Biochemist: An arginine projects from a loop of our target, a BlaI/MecI/CopY family transcriptional regulator from Tessaracoccus. What surrounds it when this antibody Fv is docked?

Target: MVRMAPRGELEQRVMELLWAAQQPRTVAELHAELLAQRSLAYTTVMTVLDRLAKKGMASRRLVNRAWRYEPAEPQHIVVAREMHQHLVGLAPEMRDKVLARFQQLLDG

Starting Fv: VH: QVQLQESGPGLVAPSQSLSITCTVSGFSLTDYIVNWVRQPPGKGLEWLGMIDNKGNPTYNSALKSRLSISKDNSKSQVFLKMNSLHTDDTARYYCAREINRIMDYWGQGTTLTVSS VL: DIVLTQSPASLSASVGETVTITCRASGNVGIYLAWYQQKQGKSPQLLVYYPKQLADGVPSRFSGSGSGTQYSLKINSLQPDDFGSYYCQHIDADTVTFGGGTKLEIK

Structure prediction before any mutation:
Amino acid sequence: MVRMAPRGELEQRVMELLWAAQQPRTVAELHAELLAQRSLAYTTVMTVLDRLAKKGMASRRLVNRAWRYEPAEPQHIVVAREMHQHLVGLAPEMRDKVLARFQQLLDG
Amino acid sequence: QVQLQESGPGLVAPSQSLSITCTVSGFSLTDYIVNWVRQPPGKGLEWLGMIDNKGNPTYNSALKSRLSISKDNSKSQVFLKMNSLHTDDTARYYCAREINRIMDYWGQGTTLTVSS
Amino acid sequence: DIVLTQSPASLSASVGETVTITCRASGNVGIYLAWYQQKQGKSPQLLVYYPKQLADGVPSRFSGSGSGTQYSLKINSLQPDDFGSYYCQHIDADTVTFGGGTKLEIK
């Protein structure tokens, strides 16, 4: 269904689960966690994890004939880099306004 | 368009050696395990061994002394060699791709007949 | 080593019937139990894995169940295309084990 979450949204959810995990996860473990919230196929989760590994956002090892995945970097490093990319090209004055507004959204 | 295709000699005399090649397409041998499985006529499936993504093989212990599995990642080929053939080795030989302990794609198999 | 015992070894049934095939493991196999279908003269094809997940393209009239050492494959409303052989399988770190198979024949 085209109105289901876009491919990038599922990638983000999977990364959030990997960052929250205490140890590397298999496709089966992540699929089970995602099924608690929505219907999706095992092969969809496997494809997403393969894509994340190819992009360098996750790393994997083959352990006892099953791939185990973990984040390539801590969440705060990845998120900060993504936030910085939204600021590239802004004039210094506009960047300052955006950061001030962002702080307001965090506080109230 | 994942495919696996086995090719081998068809007919071999007892005491000779078998070489079968599994040619794969649609995936990289560096990401998947490939298994060899055989099926004698009218009988069940017997696992022979596998080769992992790094090229390390594991064999069925009952057949280990006669088996050799290797691969060439650049040619997308996996090789099965079996020495000292008996008539009991007559079977259809399959290669199958494995991911996360699931054999999700199989070749069509190639028949080996061991006969004098 | 794990041994898988399938029953029955053969089964006759009519189109439209519901059948169940069982696989008993000699030790705990957890989620690593799969079912393969082999039609006459063809290679095996993945049918069900992680006891209850259907492979892509498999009709919902197939279902898998079980845990620990007892597993079942159920086929509702048999179709002519379902006749053939069925194998359960377990994979651990260093071995692969198949059940002895169940031949499903038209009555």

Structural biologist: That is Arg65, ringed by VH Ile33, Asn35, Met50, Glu98 and Arg101, plus VL Ile91. Binder residues are marked VH or VL, the rest are the target's, and numbering is sequential along each chain. All structures and effects here are model predictions, plausible but never checked by experiment.

Biochemist: What about VH N100H with VL Y49W? VH Asn100 hydrogen-bonds to Tyr42 and the Trp67 backbone, and VL Tyr49 lies against Tyr42.

Structural biologist: Predicted binding is weaker. The histidine bonds to Asp50 instead, the tryptophan meets Thr43 and Met46, and VH Asp31 loses its salt bridge to Arg60. The larger side chains may disturb the fit around Tyr42.

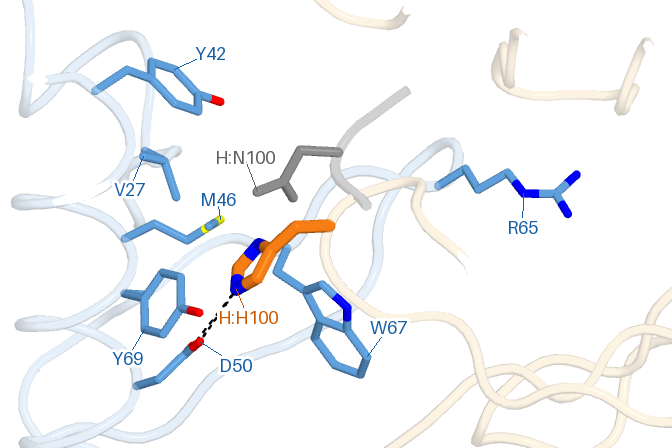
VH N100H near Tyr42, Asp50 and Trp67, with the old side chain gray, the new one orange and target residues blue. Throughout, dashed lines are the polar contacts of just the one model drawn; only those that persist from model to model count as bonds in the text.

Biochemist: And VH N100D with VH N53D, where the asparagine rests on Trp67?

Structural biologist: Predicted affinity decreases. VH Asp100 keeps the hydrogen bonds and VH Asp53 adds contact with Leu62, so contacts don't explain it. Partly burying a new charge may be costly.

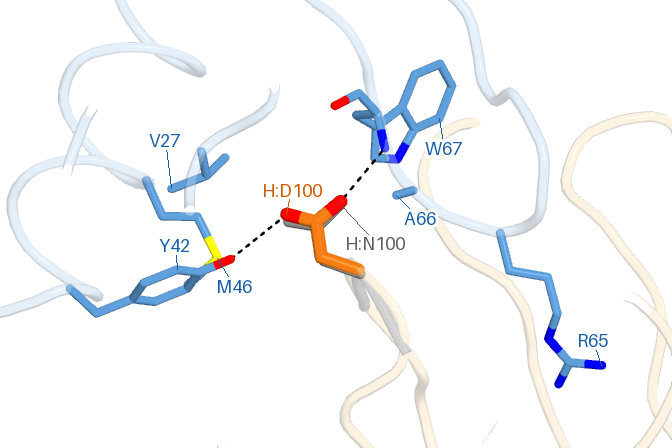
VH N100D with Tyr42, Met46 and Trp67.

Biochemist: VL Tyr50 contacts Ala28 and Tyr42, hydrogen-bonding to the latter. What does VL Y50P do?

Structural biologist: It is computed to be unfavorable. Proline makes no lasting contact, presumably for want of the ring and hydroxyl.

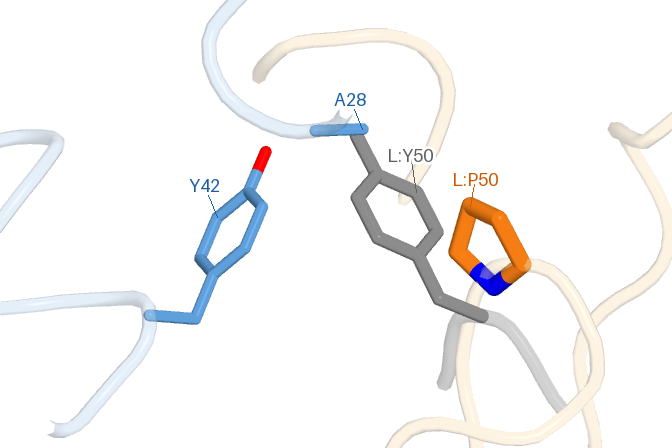
VL Y50P with Ala28 and Tyr42.

Biochemist: How about VH N53D alone, beside Trp67?

Structural biologist: Predicted binding is stronger, and this design becomes the current lead. The aspartate touches both Leu62 and Trp67, and its charge may suit this arginine-rich region. That implicates VH N100D in the earlier pair's decline.

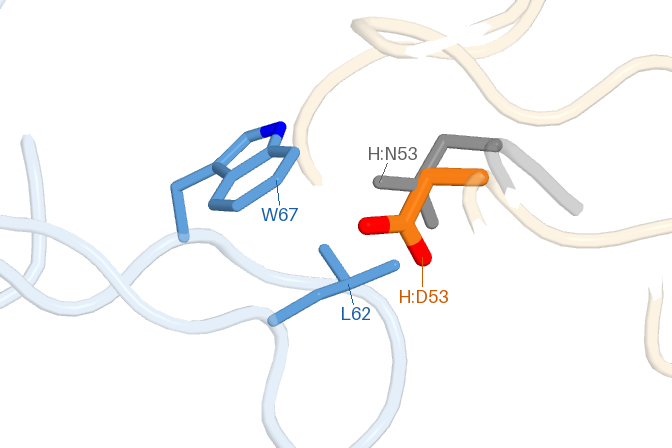
VH N53D with Leu62 and Trp67.

Biochemist: Take VH I99R with VL Y50W, replacing the isoleucine on Met46 and the tyrosine on Ala28 and Tyr42.

Structural biologist: Predicted affinity decreases sharply, and the complex cannot be placed reliably. A charge against methionine or an oversized ring could be responsible.

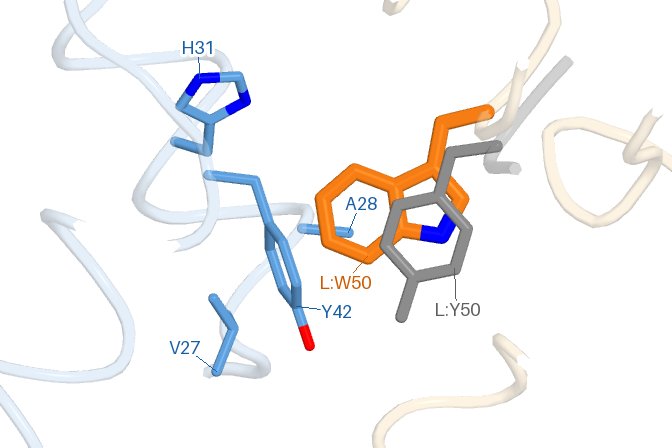
VL Y50W with Ala28, His31 and Tyr42.

Biochemist: VH Glu98 forms a salt bridge with Arg65. What happens with VH E98D?

Structural biologist: Predicted binding is much weaker. The bridge survives, but VH Asp53 loses Trp67. Perhaps the shorter acid reaches Arg65 only by shifting the interface.

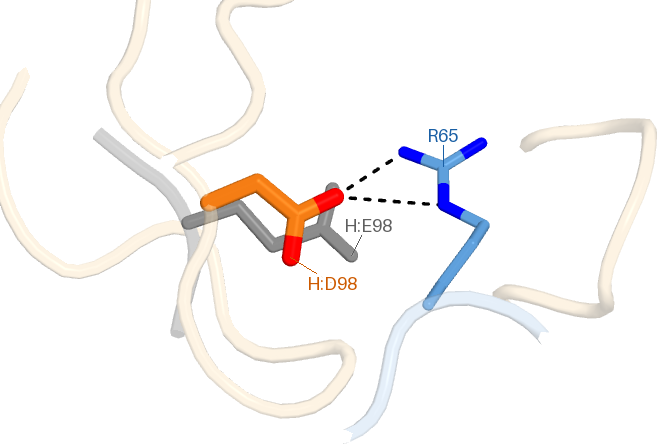
VH E98D with Arg65.

Biochemist: And VH M103I with VL Q53L? The methionine has no consistent target contact, and the glutamine just grazes His31 and Tyr42.

Structural biologist: The pair is computed to be favorable, and both join the current lead. VL Leu53 settles against Tyr42, a plausible hydrophobic gain. VH Ile103 stays off the target, though it could contribute indirectly.

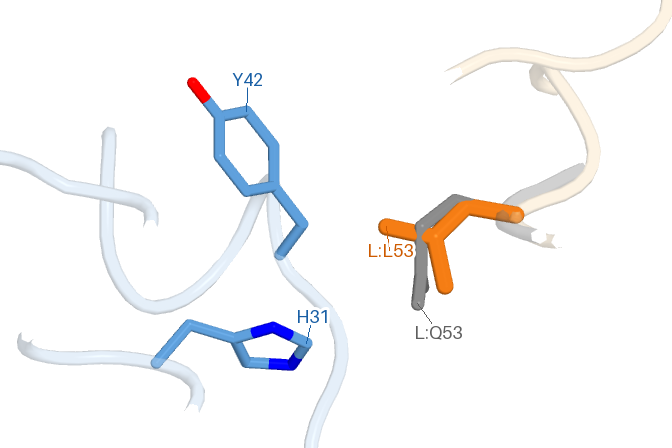
VL Q53L with His31 and Tyr42.

Biochemist: What of VH I99L, at the Met46 contact?

Structural biologist: There is a large decrease in predicted affinity. Leucine still touches Met46, so contacts offer no explanation. Isoleucine's branching near the backbone may help shape CDR-H3.

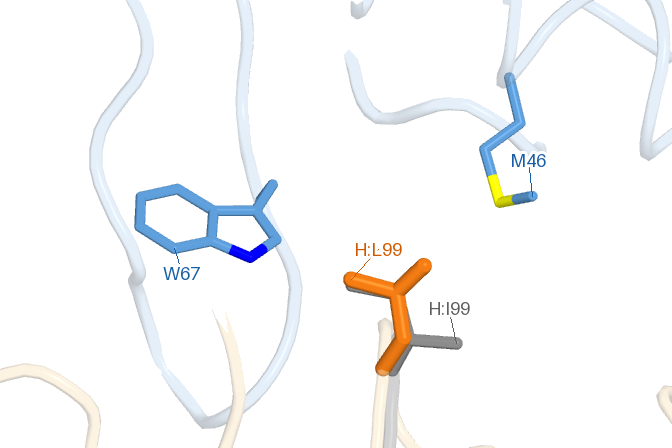
VH I99L with Met46 and Trp67.

Biochemist: Consider VH D31E with VL A93H. The aspartate pairs with Arg60 and bonds to Trp67 through its backbone, while the alanine touches Asn64.

Structural biologist: Predicted binding is essentially unchanged, so the current lead stays. Those contacts all persist, suggesting room for longer side chains at both positions.

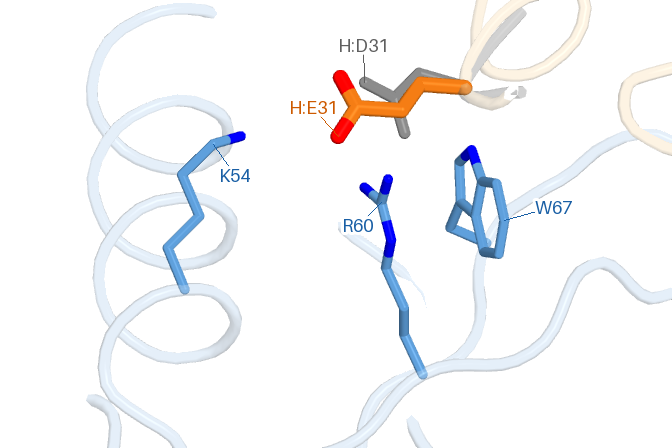
VH D31E with Lys54, Arg60 and Trp67.

Biochemist: What about VL I31L with VL Y50S? The isoleucine only brushes Ala28, beside the tyrosine's contacts with Ala28 and Tyr42.

Structural biologist: This design is computed to be strongly unfavorable. Neither new residue keeps hold of the target. Losing the ring would fit the proline result, but the leucine may share the blame.

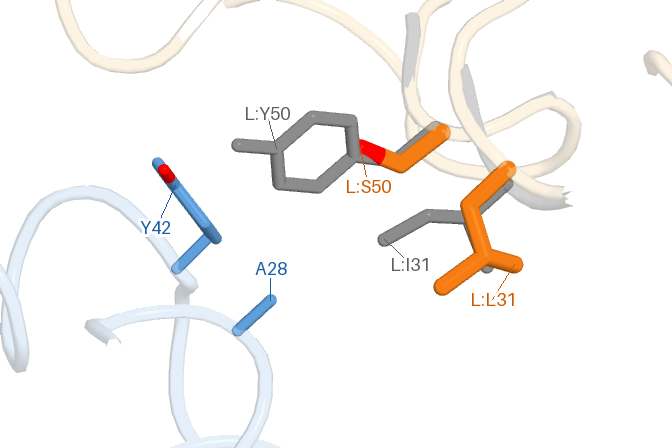
VL Y50S and VL I31L with Ala28 and Tyr42.

Biochemist: VH Asn35 hydrogen-bonds to Arg65, and VL Tyr49 flanks Tyr42. How does VH N35Y with VL Y49A fare?

Structural biologist: Predicted binding is far weaker, with no trustworthy docking. Tyrosine may crowd Arg65, while alanine would strip cover from Tyr42.

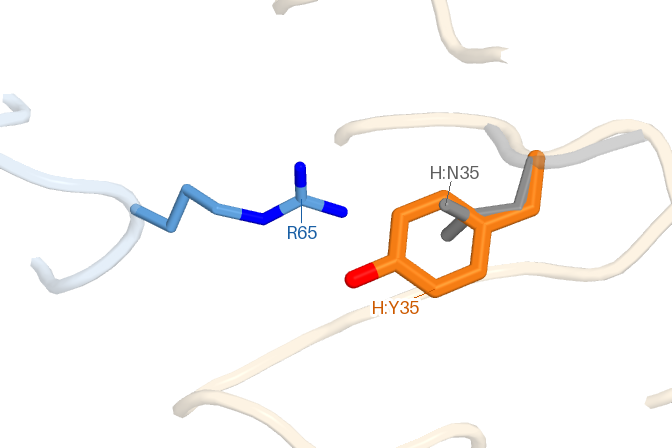
VH N35Y with Arg65, overlaid on the earlier design's pose.

Biochemist: And VH T30I with VL I31Y? The old residues only skim Trp67 and Ala28, respectively.

Structural biologist: Predicted affinity decreases steeply. Yet VL Tyr31 rests on Ala28, VH Ile99 gains Trp67, and VH Ile30 remains marginal, so the contacts leave this unexplained.

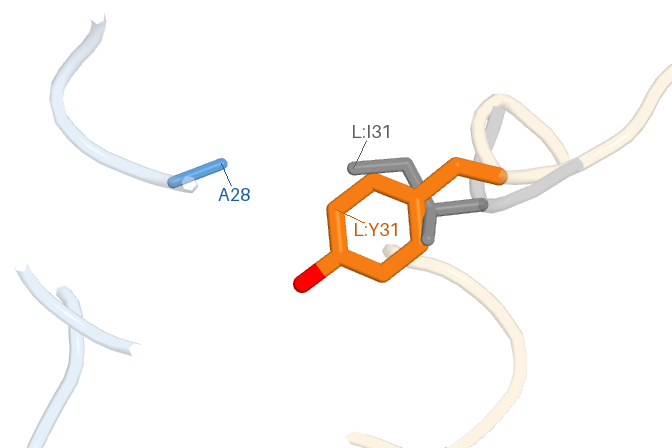
VL I31Y with Ala28.

Biochemist: Suppose we take VH N35D, at the hydrogen bond to Arg65, with VL A93S, against Asn64.

Structural biologist: Predicted affinity holds about level, and neither is kept. The aspartate forms a salt bridge with Arg65, and serine still meets Asn64. With VH Glu98 already there, another acid may only repay the cost of shedding its water.

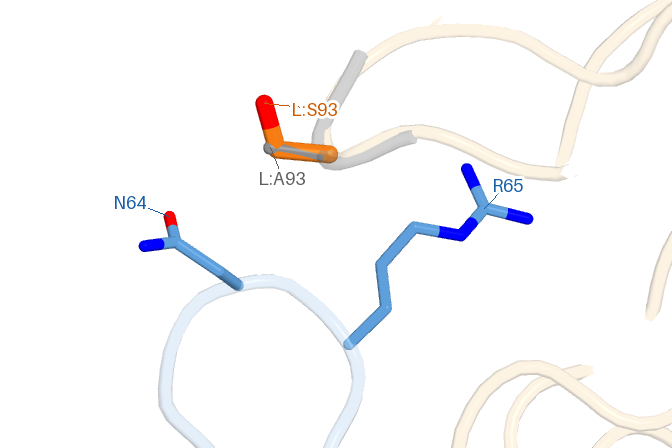
VL A93S with Asn64 and Arg65.

Biochemist: What about VH D53N with VL L53I? The aspartate contacts Leu62 and Trp67, and the leucine Tyr42.

Structural biologist: Together they are computed to be unfavorable. Asparagine gives up Leu62, and isoleucine hardly reaches His31 or Tyr42. That agrees with the earlier preference for aspartate, and leucine's shape may matter too.

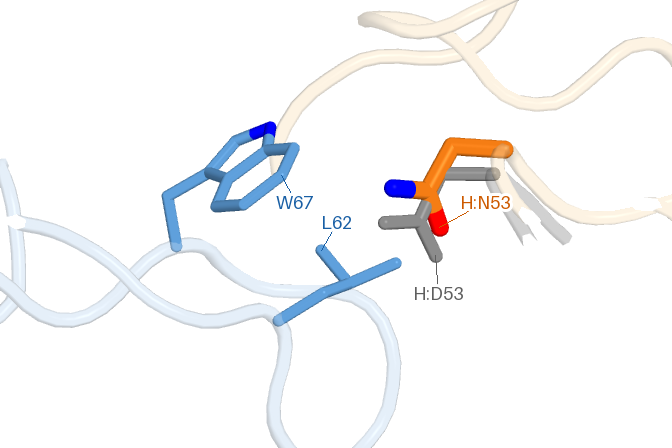
VH D53N with Leu62 and Trp67.

Biochemist: VH Ile33 lies against Leu62 and Arg65, and VL Val96 is just within reach of Arg65. What follows from VH I33L with VL V96T?

Structural biologist: Predicted affinity increases, and both enter the current lead. Leucine preserves the contacts. Threonine hydrogen-bonds to Arg65, as do the backbones of VL Asp92 and Thr95. A hydroxyl replacing a methyl probably suits the arginine's polar tip, though neither substitution is isolated.

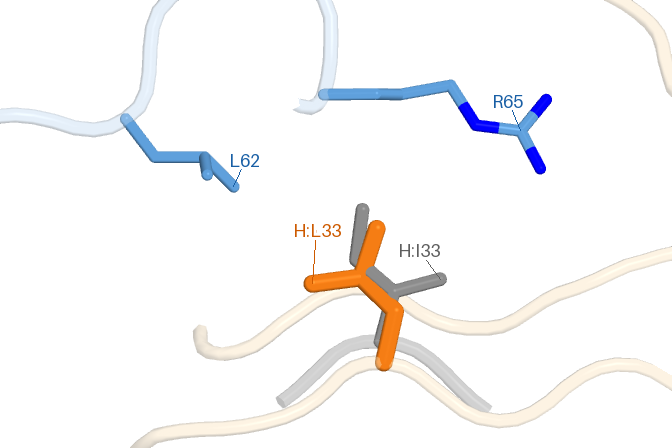
VH I33L with Leu62 and Arg65.

Biochemist: And VH E98I with VL T95A, changing the salt bridge and a backbone partner of Arg65?

Structural biologist: Predicted binding is very much weaker, and the model finds no dependable arrangement. Alanine could still offer its backbone, so the missing acid is the likelier cause.

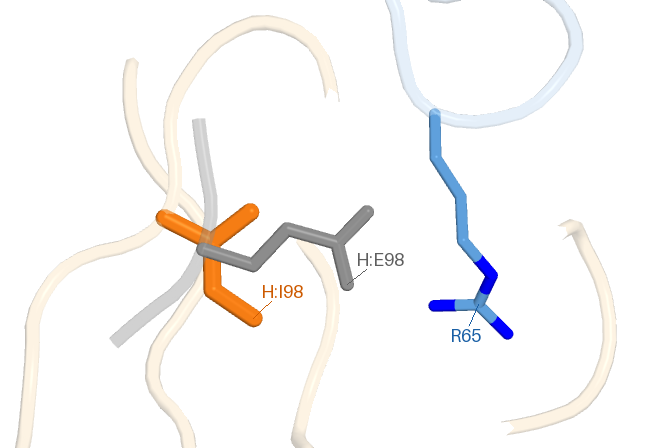
VH E98I with Arg65.

Biochemist: Which design is best overall?

Structural biologist: The one carrying VH I33L, N53D and M103I with VL Q53L and V96T. Its predicted binding is far stronger than the start's, and its interface is modelled with confidence.

Final Fv: VH: QVQLQESGPGLVAPSQSLSITCTVSGFSLTDYLVNWVRQPPGKGLEWLGMIDDKGNPTYNSALKSRLSISKDNSKSQVFLKMNSLHTDDTARYYCAREINRIIDYWGQGTTLTVSS VL: DIVLTQSPASLSASVGETVTITCRASGNVGIYLAWYQQKQGKSPQLLVYYPKLLADGVPSRFSGSGSGTQYSLKINSLQPDDFGSYYCQHIDADTTTFGGGTKLEIK

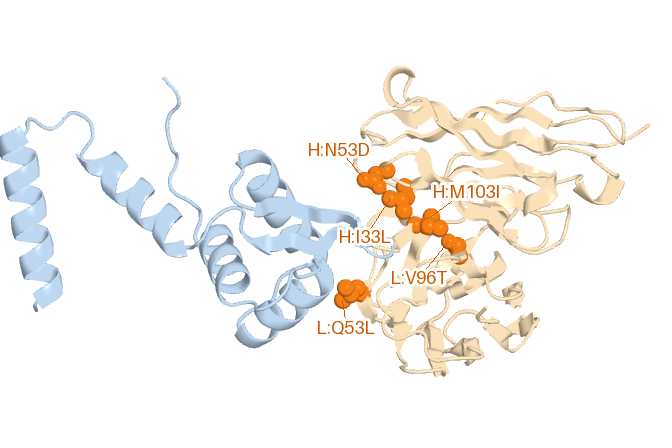
The final complex, with the target pale blue, the binder pale orange and side chains differing from the start as orange spheres.

Biochemist: So what does this target want from a binder?

Structural biologist: The predictions favor enclosing Arg65 with a full-length glutamate at VH 98, compact polar partners at VH 35 and VL 96, and hydrophobic walls such as VH Leu33. Around Tyr42 they favor VL Tyr49, Tyr50 and Leu53, with a neutral asparagine at VH 100. They prefer isoleucine at VH 99 against Met46 and aspartate at VH 53 beside Trp67, though some of these preferences rest on paired substitutions. Either acid at VH 31 appears to serve Arg60, and VL 93 seems tolerant.

They argue against shortening or removing the VH 98 acid, charging VH 100 or losing the VL 50 tyrosine, and probably against bulkier rings near Arg65 and Tyr42. Even swapping isoleucine for leucine at VH 99 carries a large predicted cost.